# Editing a nanobody against a DUF2258 protein

The target was a DUF2258 domain-containing protein from unclassified Candidatus Hadarchaeia, possibly one domain of the full protein.

Target sequence: MDITEFIGRSVNAPKFLGTLERQGWFVSYTILLAEKHVEDPEGKRIVVAVVLLGDYLWNIQTIRFEEVVYGAERTRRKKLENPPPEIAEKILEEIKHAFERAKELPDHIKKRLEEFKAQTATEAGSF

Starting nanobody, numbered sequentially along the chain: QVQLVESGGGLVQAGGSLRLSCAASGRTSSINAVGWFRQAPGKERDIVAAILRRSGWTYYADSVKGRFTISRDNAKNTVYLQMNSLKPEDTAVYYCNAELRDYELGITTWSWGQGTQVTVSS

Computed backbone of the complex, before any changes:
Amino acid sequence: MDITEFIGRSVNAPKFLGTLERQGWFVSYTILLAEKHVEDPEGKRIVVAVVLLGDYLWNIQTIRFEEVVYGAERTRRKKLENPPPEIAEKILEEIKHAFERAKELPDHIKKRLEEFKAQTATEAGSF
Amino acid sequence: QVQLVESGGGLVQAGGSLRLSCAASGRTSSINAVGWFRQAPGKERDIVAAILRRSGWTYYADSVKGRFTISRDNAKNTVYLQMNSLKPEDTAVYYCNAELRDYELGITTWSWGQGTQVTVSS
């Protein structure tokens, strides 16, 4: 299962985020972001999965993993290039499930997608 | 029912710094996220930065990354925006926004502060 399958794909944002929320993700509807903290007992760390949607097209812009880094004065997060495979697989299954439940787009997003595609084709032709 | 009061705005020379505060009162346990937005004259209100209550995850608009830092003091129910290396284009009214999530009803609402003016002179 590959995260590039989802990047750029538009979803019904309230339904997508609501599905993730019911699966234990923390969600912000202000910035269209979902995150989930997963304990990695082998690495004795907390892995964070983050999904970010675009505001205009409701497209999945980011799926990334981070790890919590405990410092002397503050807790930080840093990008995790190679998340534990078991955690990554489960996280991607949850994202896929939410995607499938939310892939039917509302009309206003369909119109925005059609307009965006037409504008992109015109701009590519030097309009 | 959450009230937000911004403070810390003012006039500053380019290259200078300001720290904005957003003090929350009322049913602050319902706050899911706090954001800073700004609106320049004749422009739409744009997000600047946000912080999630539970995780502390932070978001920054590209135009402010590396210059602005959002932070929180949970004991004071206050969120801060540290603005460094200010530019004239940062001139705007800055608004605090709280996302209020009612998980029982599945309802999201938003509360806005009244705004604080930031003016950056050349």

None of these binders was made or assayed, so every structure and binding effect here is a prediction.

## CDR3 and its neighbours

The first candidate, G106W in CDR3, ranked about level with the starting nanobody. The binder's Gly106 had no lasting contact, whereas the tryptophan lay against Glu21 and Arg22 in a target helix. An indole ring can cover the aliphatic stems of such side chains, but the added contact brought no clear benefit. The starting nanobody remained the parent sequence, the one to which edits were made and compared.

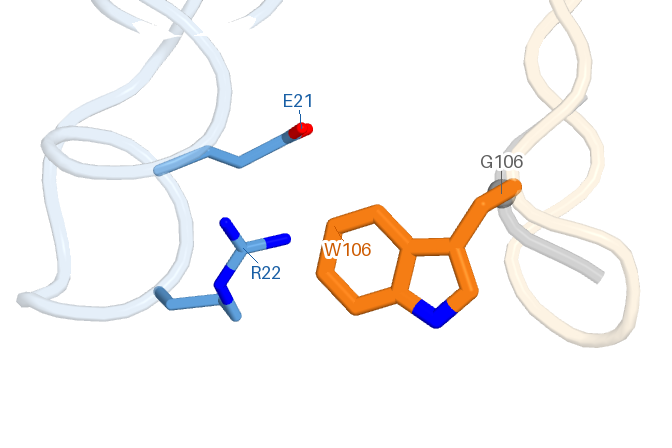
G106W beside target Glu21 and Arg22, with the old residue in gray, the new one in orange and the target's residues in blue. In every panel, a dashed line is a polar contact in that particular model; the text follows the consensus of the predictions, so the two can differ.

The edits R54Q, E99P and R101S together ranked worse. In the parent sequence, Arg54 rested on target Phe26, and Arg101 formed a salt bridge with target Glu21 while leaning on Tyr29. The binder's Glu99 hydrogen-bonded to target Ser28 and Thr30 and to the backbone of Tyr29 and Thr30. Proline cannot supply those bonds, and serine cannot form a salt bridge. No reliable binding arrangement emerged, and the loss could not be assigned to one edit.

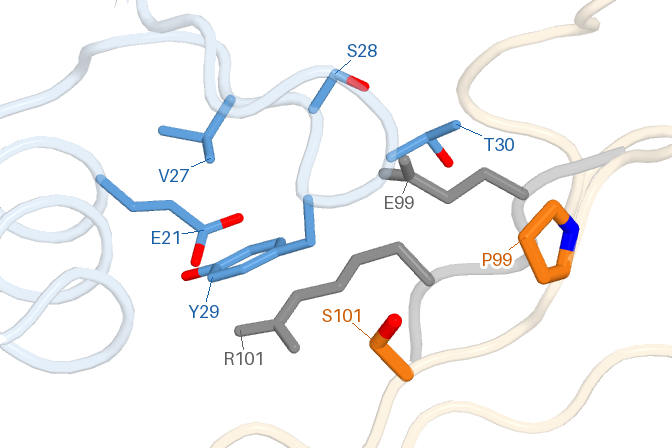
E99P and R101S overlaid on the parent's pose, near target Glu21 and Val27 through Thr30.

Combining A50G, R54Q and R101N also gave a poorer predicted binder. This candidate kept Glu99, yet its placement on the target was uncertain too. In CDR2, Ala50 had only grazed target Ile31, so the likelier cost was losing both arginines, including the charge that paired with target Glu21.

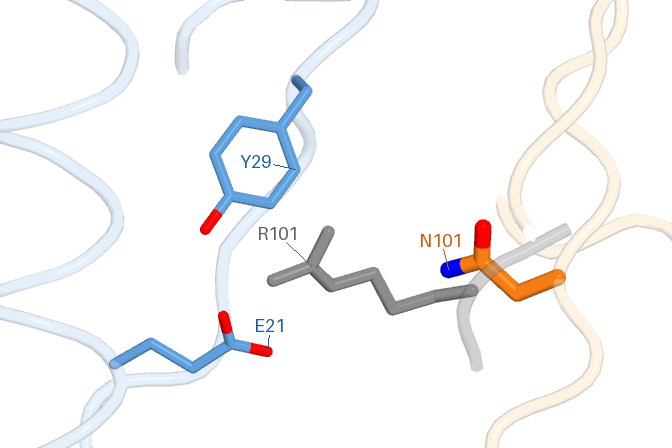
R101N with target Glu21 and Tyr29.

## CDR1 and CDR2 over the target's strands

L52F with S55P was expected to hurt binding. The binder's Leu52 had sat lightly against target Ser28, Leu33 and Glu35, and Ser55 had hydrogen-bonded to Glu35. Proline removes that hydroxyl and restricts the backbone, while phenylalanine needs more room than leucine. Either might explain why the candidate found no dependable pose.

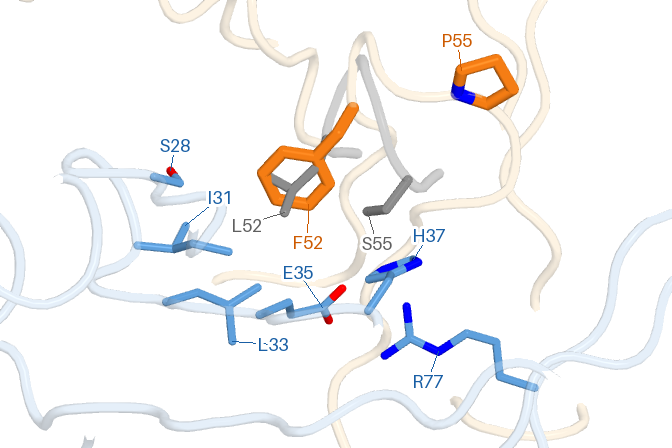
L52F and S55P among target Ser28, Ile31, Leu33, Glu35, His37 and Arg77.

A candidate carrying N32M, L52Y and N97H was a predicted loss. Asn32 in CDR1 had hydrogen-bonded to the backbone of target Val27, and Asn97 in CDR3 had brushed target Thr30. All three replacements were larger, so crowding was plausible, but the modelled complex was too uncertain to show it.

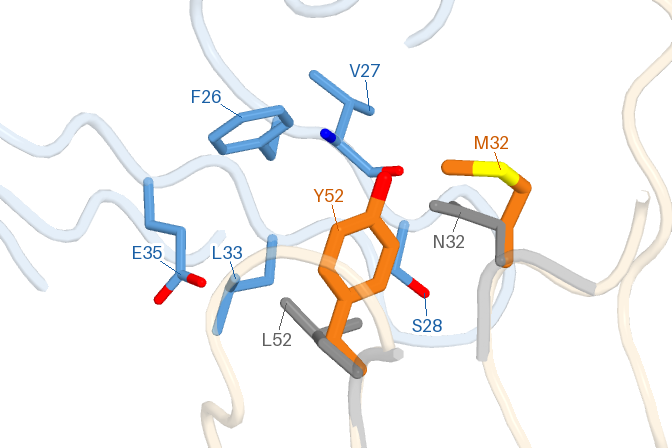
L52Y and N32M overlaid on the parent's pose, near target Phe26, Val27, Ser28, Leu33 and Glu35.

N32V alone ranked better. Valine gave up the hydrogen bond to the backbone of target Val27 and packed against Ser28, while the binder's Tyr103 lost its packing on target Glu21. A compact nonpolar group may have fitted this strand better than an amide, which is costly to strip of water. This candidate became the parent sequence.

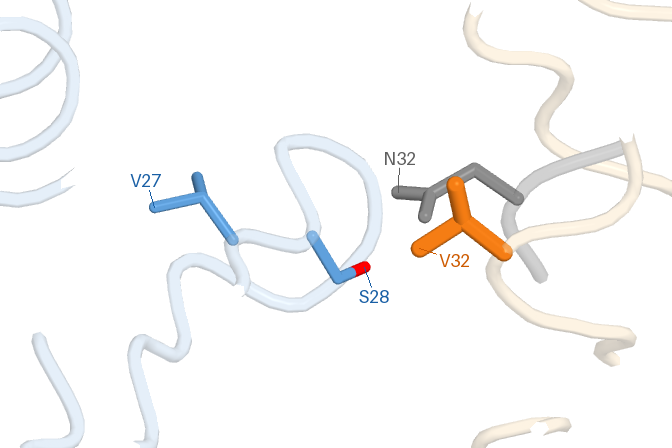
N32V next to target Val27 and Ser28.

R54Y, Y59F and R101H in combination were predicted to be severely damaging. The binder's Arg54 had lain on target Phe26, and Tyr59 on target Ile31; the edits made the first aromatic and took the hydroxyl from the second. Histidine, short and mostly neutral, would poorly reproduce Arg101's salt bridge to target Glu21. With no trustworthy pose, that explanation stayed tentative.

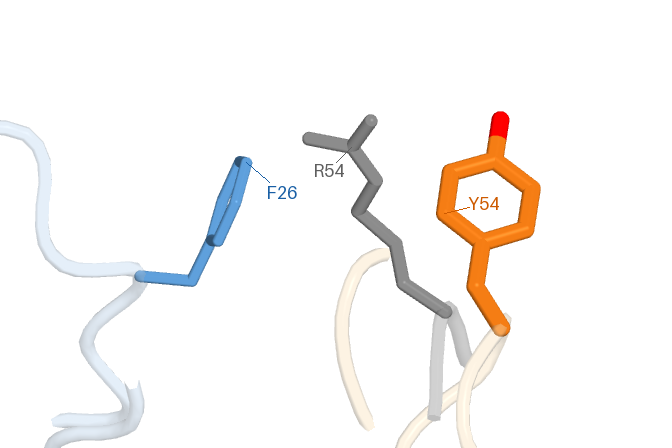
R54Y overlaid on the parent's pose, beside target Phe26.

The single edit L52G ranked far worse. In this parent sequence Leu52 packed against target Glu35, and with glycine the binder no longer settled convincingly on the target. The leucine probably filled space or steadied CDR2, doing more than its modest contact suggested.

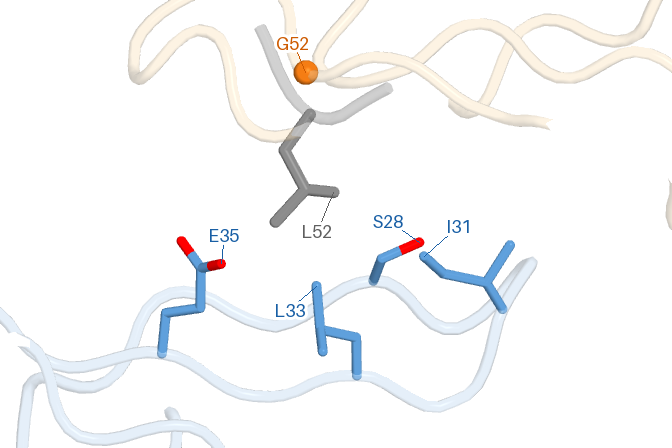
L52G facing target Ser28, Ile31, Leu33 and Glu35.

Pairing R54Y with W57R produced a large predicted gain. Tyr54 kept the contact with target Phe26, now ring against ring. Trp57 had covered target Ile31, Leu33, Val50 and Arg77. The arginine replacing it still packed on Leu33 and Arg77 and added salt bridges to target Glu35 and Glu66, though it brought its charge close to that of Arg77.

Nearby, the binder's Val32 shifted from target Ser28 to Phe26, Leu52 moved from Glu35 to Phe26 and Ile31, and Ser55 lost a hydrogen bond to Arg77. Arginine plausibly suited this mixed patch because its stem can lie on nonpolar residues while its tip reaches the acids. The edits' shares could not be separated, and both entered the parent sequence.

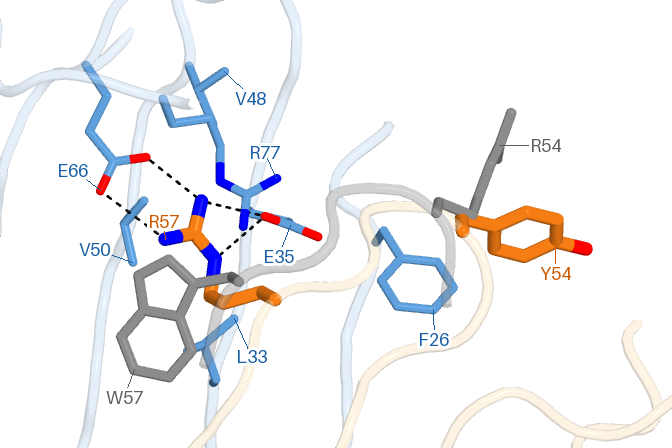
W57R and R54Y with target Phe26, Leu33, Glu35, Val48, Val50, Glu66 and Arg77.

Next came L52I with G56T, a much poorer predicted binder. Ile52 touched target Phe26 and Ile31 as leucine had, and Thr56 only skimmed target Thr75 and Arg77. The binder's Arg57 gained packing on target Glu35 and Val50, but the backbone of Ser55 lost a hydrogen bond to Arg77. These small shifts hardly explained so large a drop. Two β-branched residues, one replacing a flexible glycine, may have strained CDR2.

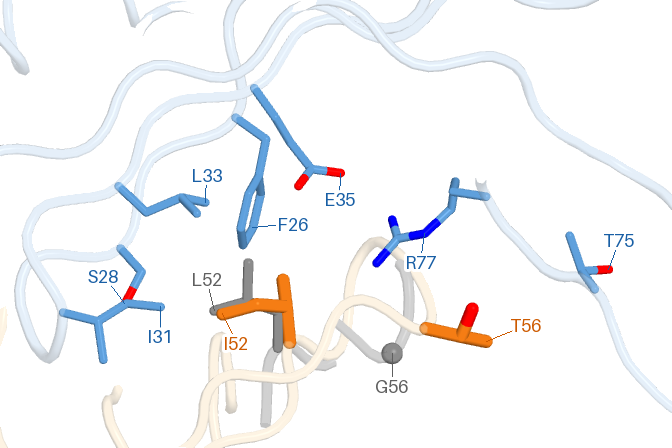
L52I and G56T near target Phe26, Ile31, Glu35, Thr75 and Arg77.

## The edges of CDR1 and CDR3

S29D and L100T were predicted to be tolerated, with no real change in rank. Neither binder position held a steady contact before or after, which probably left room for an acid in CDR1 and a smaller polar residue in CDR3. Val32 regained target Ser28, and Leu52 lost target Ile31. The edits were not carried forward.

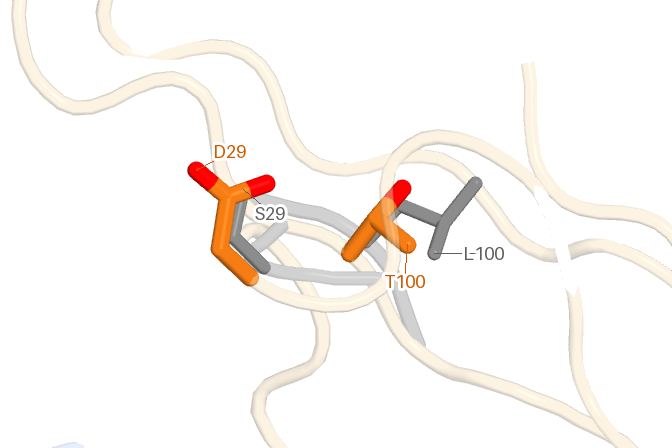
S29D and L100T, with no target residue near enough to be drawn.

The CDR3 edits D102N, G106W and T109Y were together predicted to be advantageous. Trp106 again packed on target Glu21 and Arg22, while positions 102 and 109 remained without steady contacts. The binder's Arg101 gained packing on target Glu21 and Tyr29 and a hydrogen bond to the backbone of Val27, suggesting a better-seated loop. G106W alone had made no difference in the starting nanobody, so it could not simply be given the credit. All three joined the parent sequence.

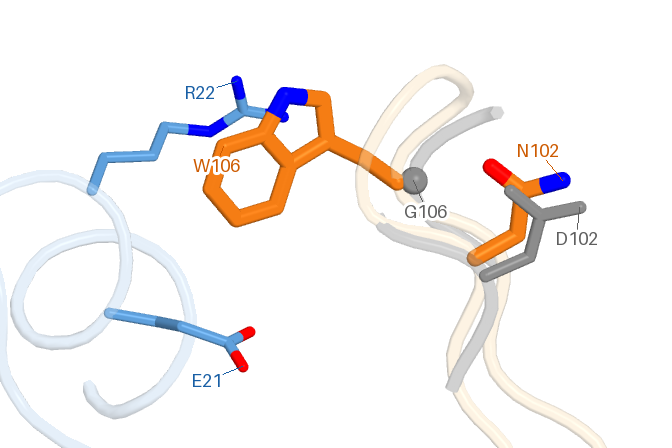
G106W and D102N, shown with target Glu21 and Arg22.

## CDR2 between target Phe26 and Arg77

Y54R with R57N ranked far below the parent sequence. Tyr54 had come to touch both Phe26 and His37 of the target, and arginine kept only Phe26. Asn57 hydrogen-bonded to target Glu35 but lost both salt bridges and the packing on Leu33 and Arg77. Moving a positive charge away from target Arg64 and Arg77 evidently did not compensate. In CDR3, Arg101 also lost its newly gained contacts.

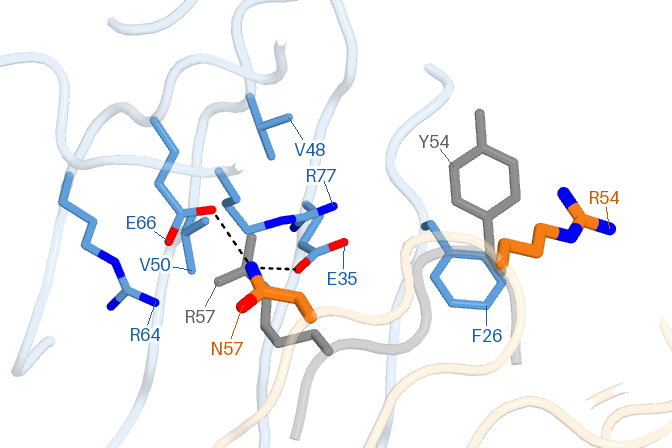
R57N and Y54R with target Phe26, Glu35, Arg64, Glu66 and Arg77.

A large predicted loss followed from A50L, S55W and R57Y. Leu50 packed on target Thr30 and Ile31, Trp55 on His37, and Tyr57 on Ile31, Leu33 and Arg77. In exchange, the binder gave up Ser55's hydrogen bonds to target Glu35 and Arg77 and the salt bridges of Arg57. Tyr54 also left target His37, and Arg101 lost some contact with Glu21 and Val27. Extra nonpolar surface seemed a poor substitute for partners to the target's acids.

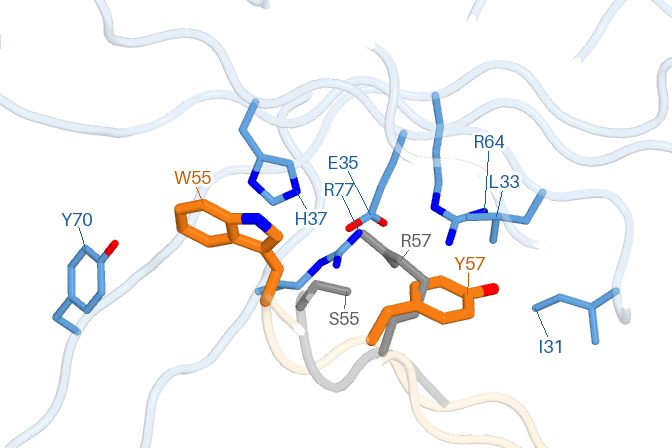
R57Y and S55W among target Ile31, Leu33, Glu35, His37 and Arg77.

R57S plus W106F was expected to hurt considerably. Ser57 hydrogen-bonded to target Glu35 and Arg77 but offered neither a charge nor a stem to cover Leu33, and the smaller Phe106 lost hold of the target helix. Ser55's backbone bond to target Arg77 disappeared, as did Arg101's packing on Glu21 and its bond to Val27. Both loops changed, so neither edit alone could be blamed.

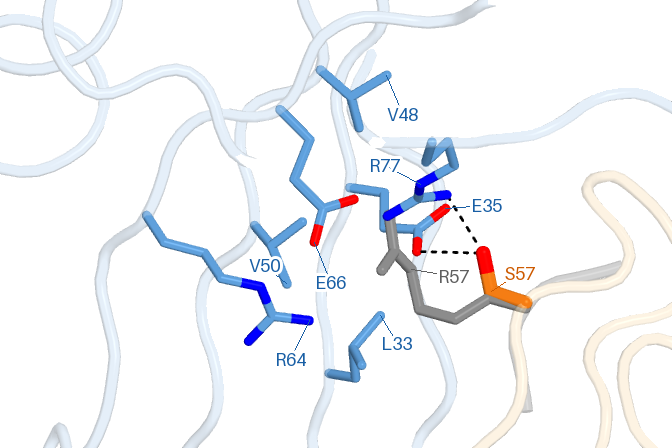
R57S with target Leu33, Glu35, Arg64, Glu66 and Arg77.

With Y54R, W106K and I107K, the candidate ranked worse. Arg54 again met target Phe26 without His37. Neither lysine engaged the target steadily, despite the acidic Glu21 that Trp106 had covered, and Arg101 lost its added contacts. This candidate retained Arg57 and fell less than those that replaced it, consistent with an important role for that arginine.

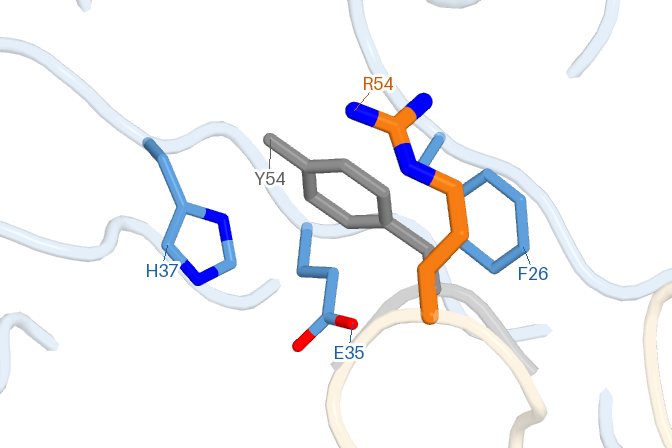
Y54R near target Phe26, Glu35 and His37.

## CDR2 around target Ile31

Y59L on its own was predicted to be strongly damaging. Leucine kept the tyrosine's contact with target Ile31 and added Leu33. However, the binder's Arg57 stopped packing on target Arg77, and Arg101 lost its packing on Glu21 and its bond to Val27. The flat tyrosine ring may have helped orient the whole binder in a way that a branched side chain could not.

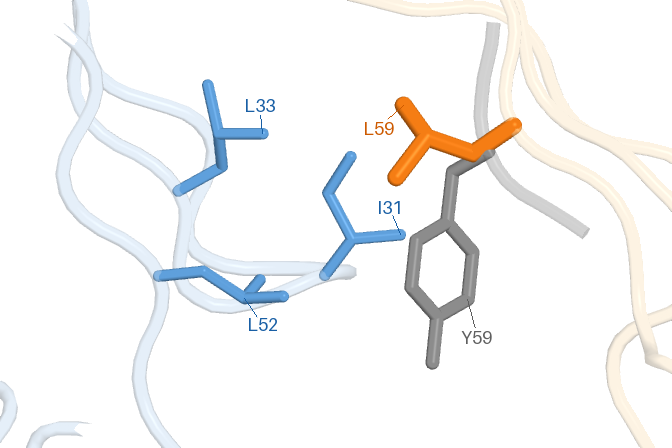
Y59L with target Ile31, Leu33 and Leu52.

L52V made a poorer predicted binder. In this parent sequence, Leu52 lightly touched target Ser28, Ile31, Leu33 and Glu35. Valine packed on target Phe26, while Arg101 again lost its added contacts with Glu21, Val27 and Tyr29. Considered alongside the glycine and isoleucine candidates, this suggested that leucine's particular length and shape mattered.

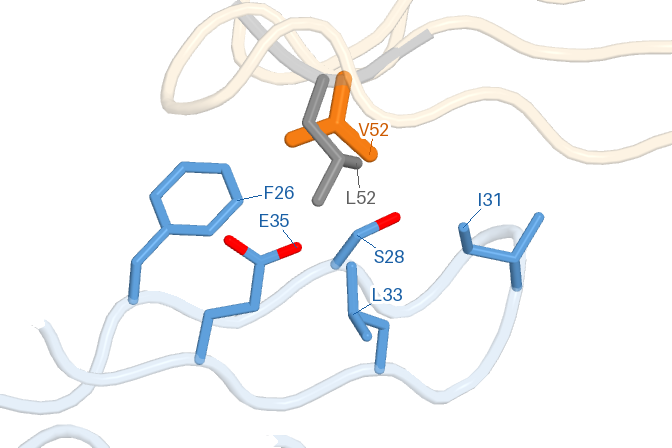
L52V facing target Phe26, Ser28, Ile31, Leu33 and Glu35.

## What the target asks of a binder

The best design carried N32V, R54Y, W57R, D102N, G106W and T109Y. It ranked far better than the starting nanobody, and its interface was predicted with confidence.

Final sequence: QVQLVESGGGLVQAGGSLRLSCAASGRTSSIVAVGWFRQAPGKERDIVAAILRYSGRTYYADSVKGRFTISRDNAKNTVYLQMNSLKPEDTAVYYCNAELRNYELWITYWSWGQGTQVTVSS

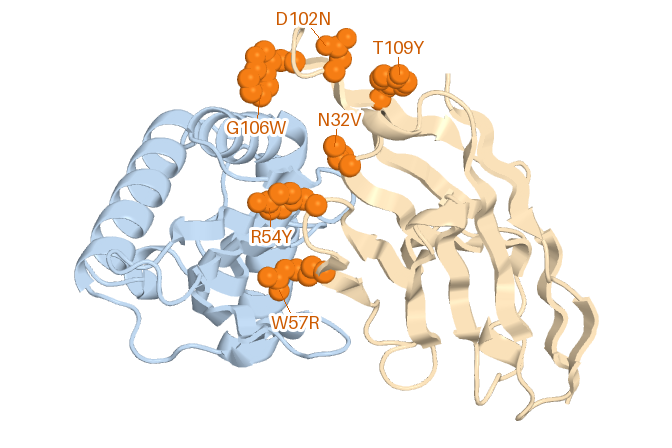
The final complex, with the target in pale blue, the binder in pale orange and the side chains that differ from the start as orange spheres.

Over the target's strands, the predictions favored a long cationic side chain at binder position 57, covering Leu33 and reaching Glu35 and Glu66. Beside it they favored a small hydrogen-bonding serine at 55, tyrosine at 54 against target Phe26 and His37, and tyrosine at 59 against Ile31. Leucine was preferred at 52, and valine over asparagine at 32.

At the target's Ser28 to Thr30 stretch, the favored design kept Glu99 as a hydrogen-bond acceptor, flanked by the binder's aromatic Phe37 and Trp110, with Thr108 on target Tyr29. Target Glu21 was met by a salt bridge from Arg101, a hydrogen bond from Tyr103 and the broad ring of Trp106.

The predictions argued against shortening Leu52 or replacing Tyr59 with leucine, each tried alone. From combined edits, and so less firmly, they also disfavored removing Arg57 or Arg101, putting proline at 55 or 99, and adding bulk at 52, 55 or 56. New contacts alone did not ensure a predicted gain, especially when established polar contacts were lost.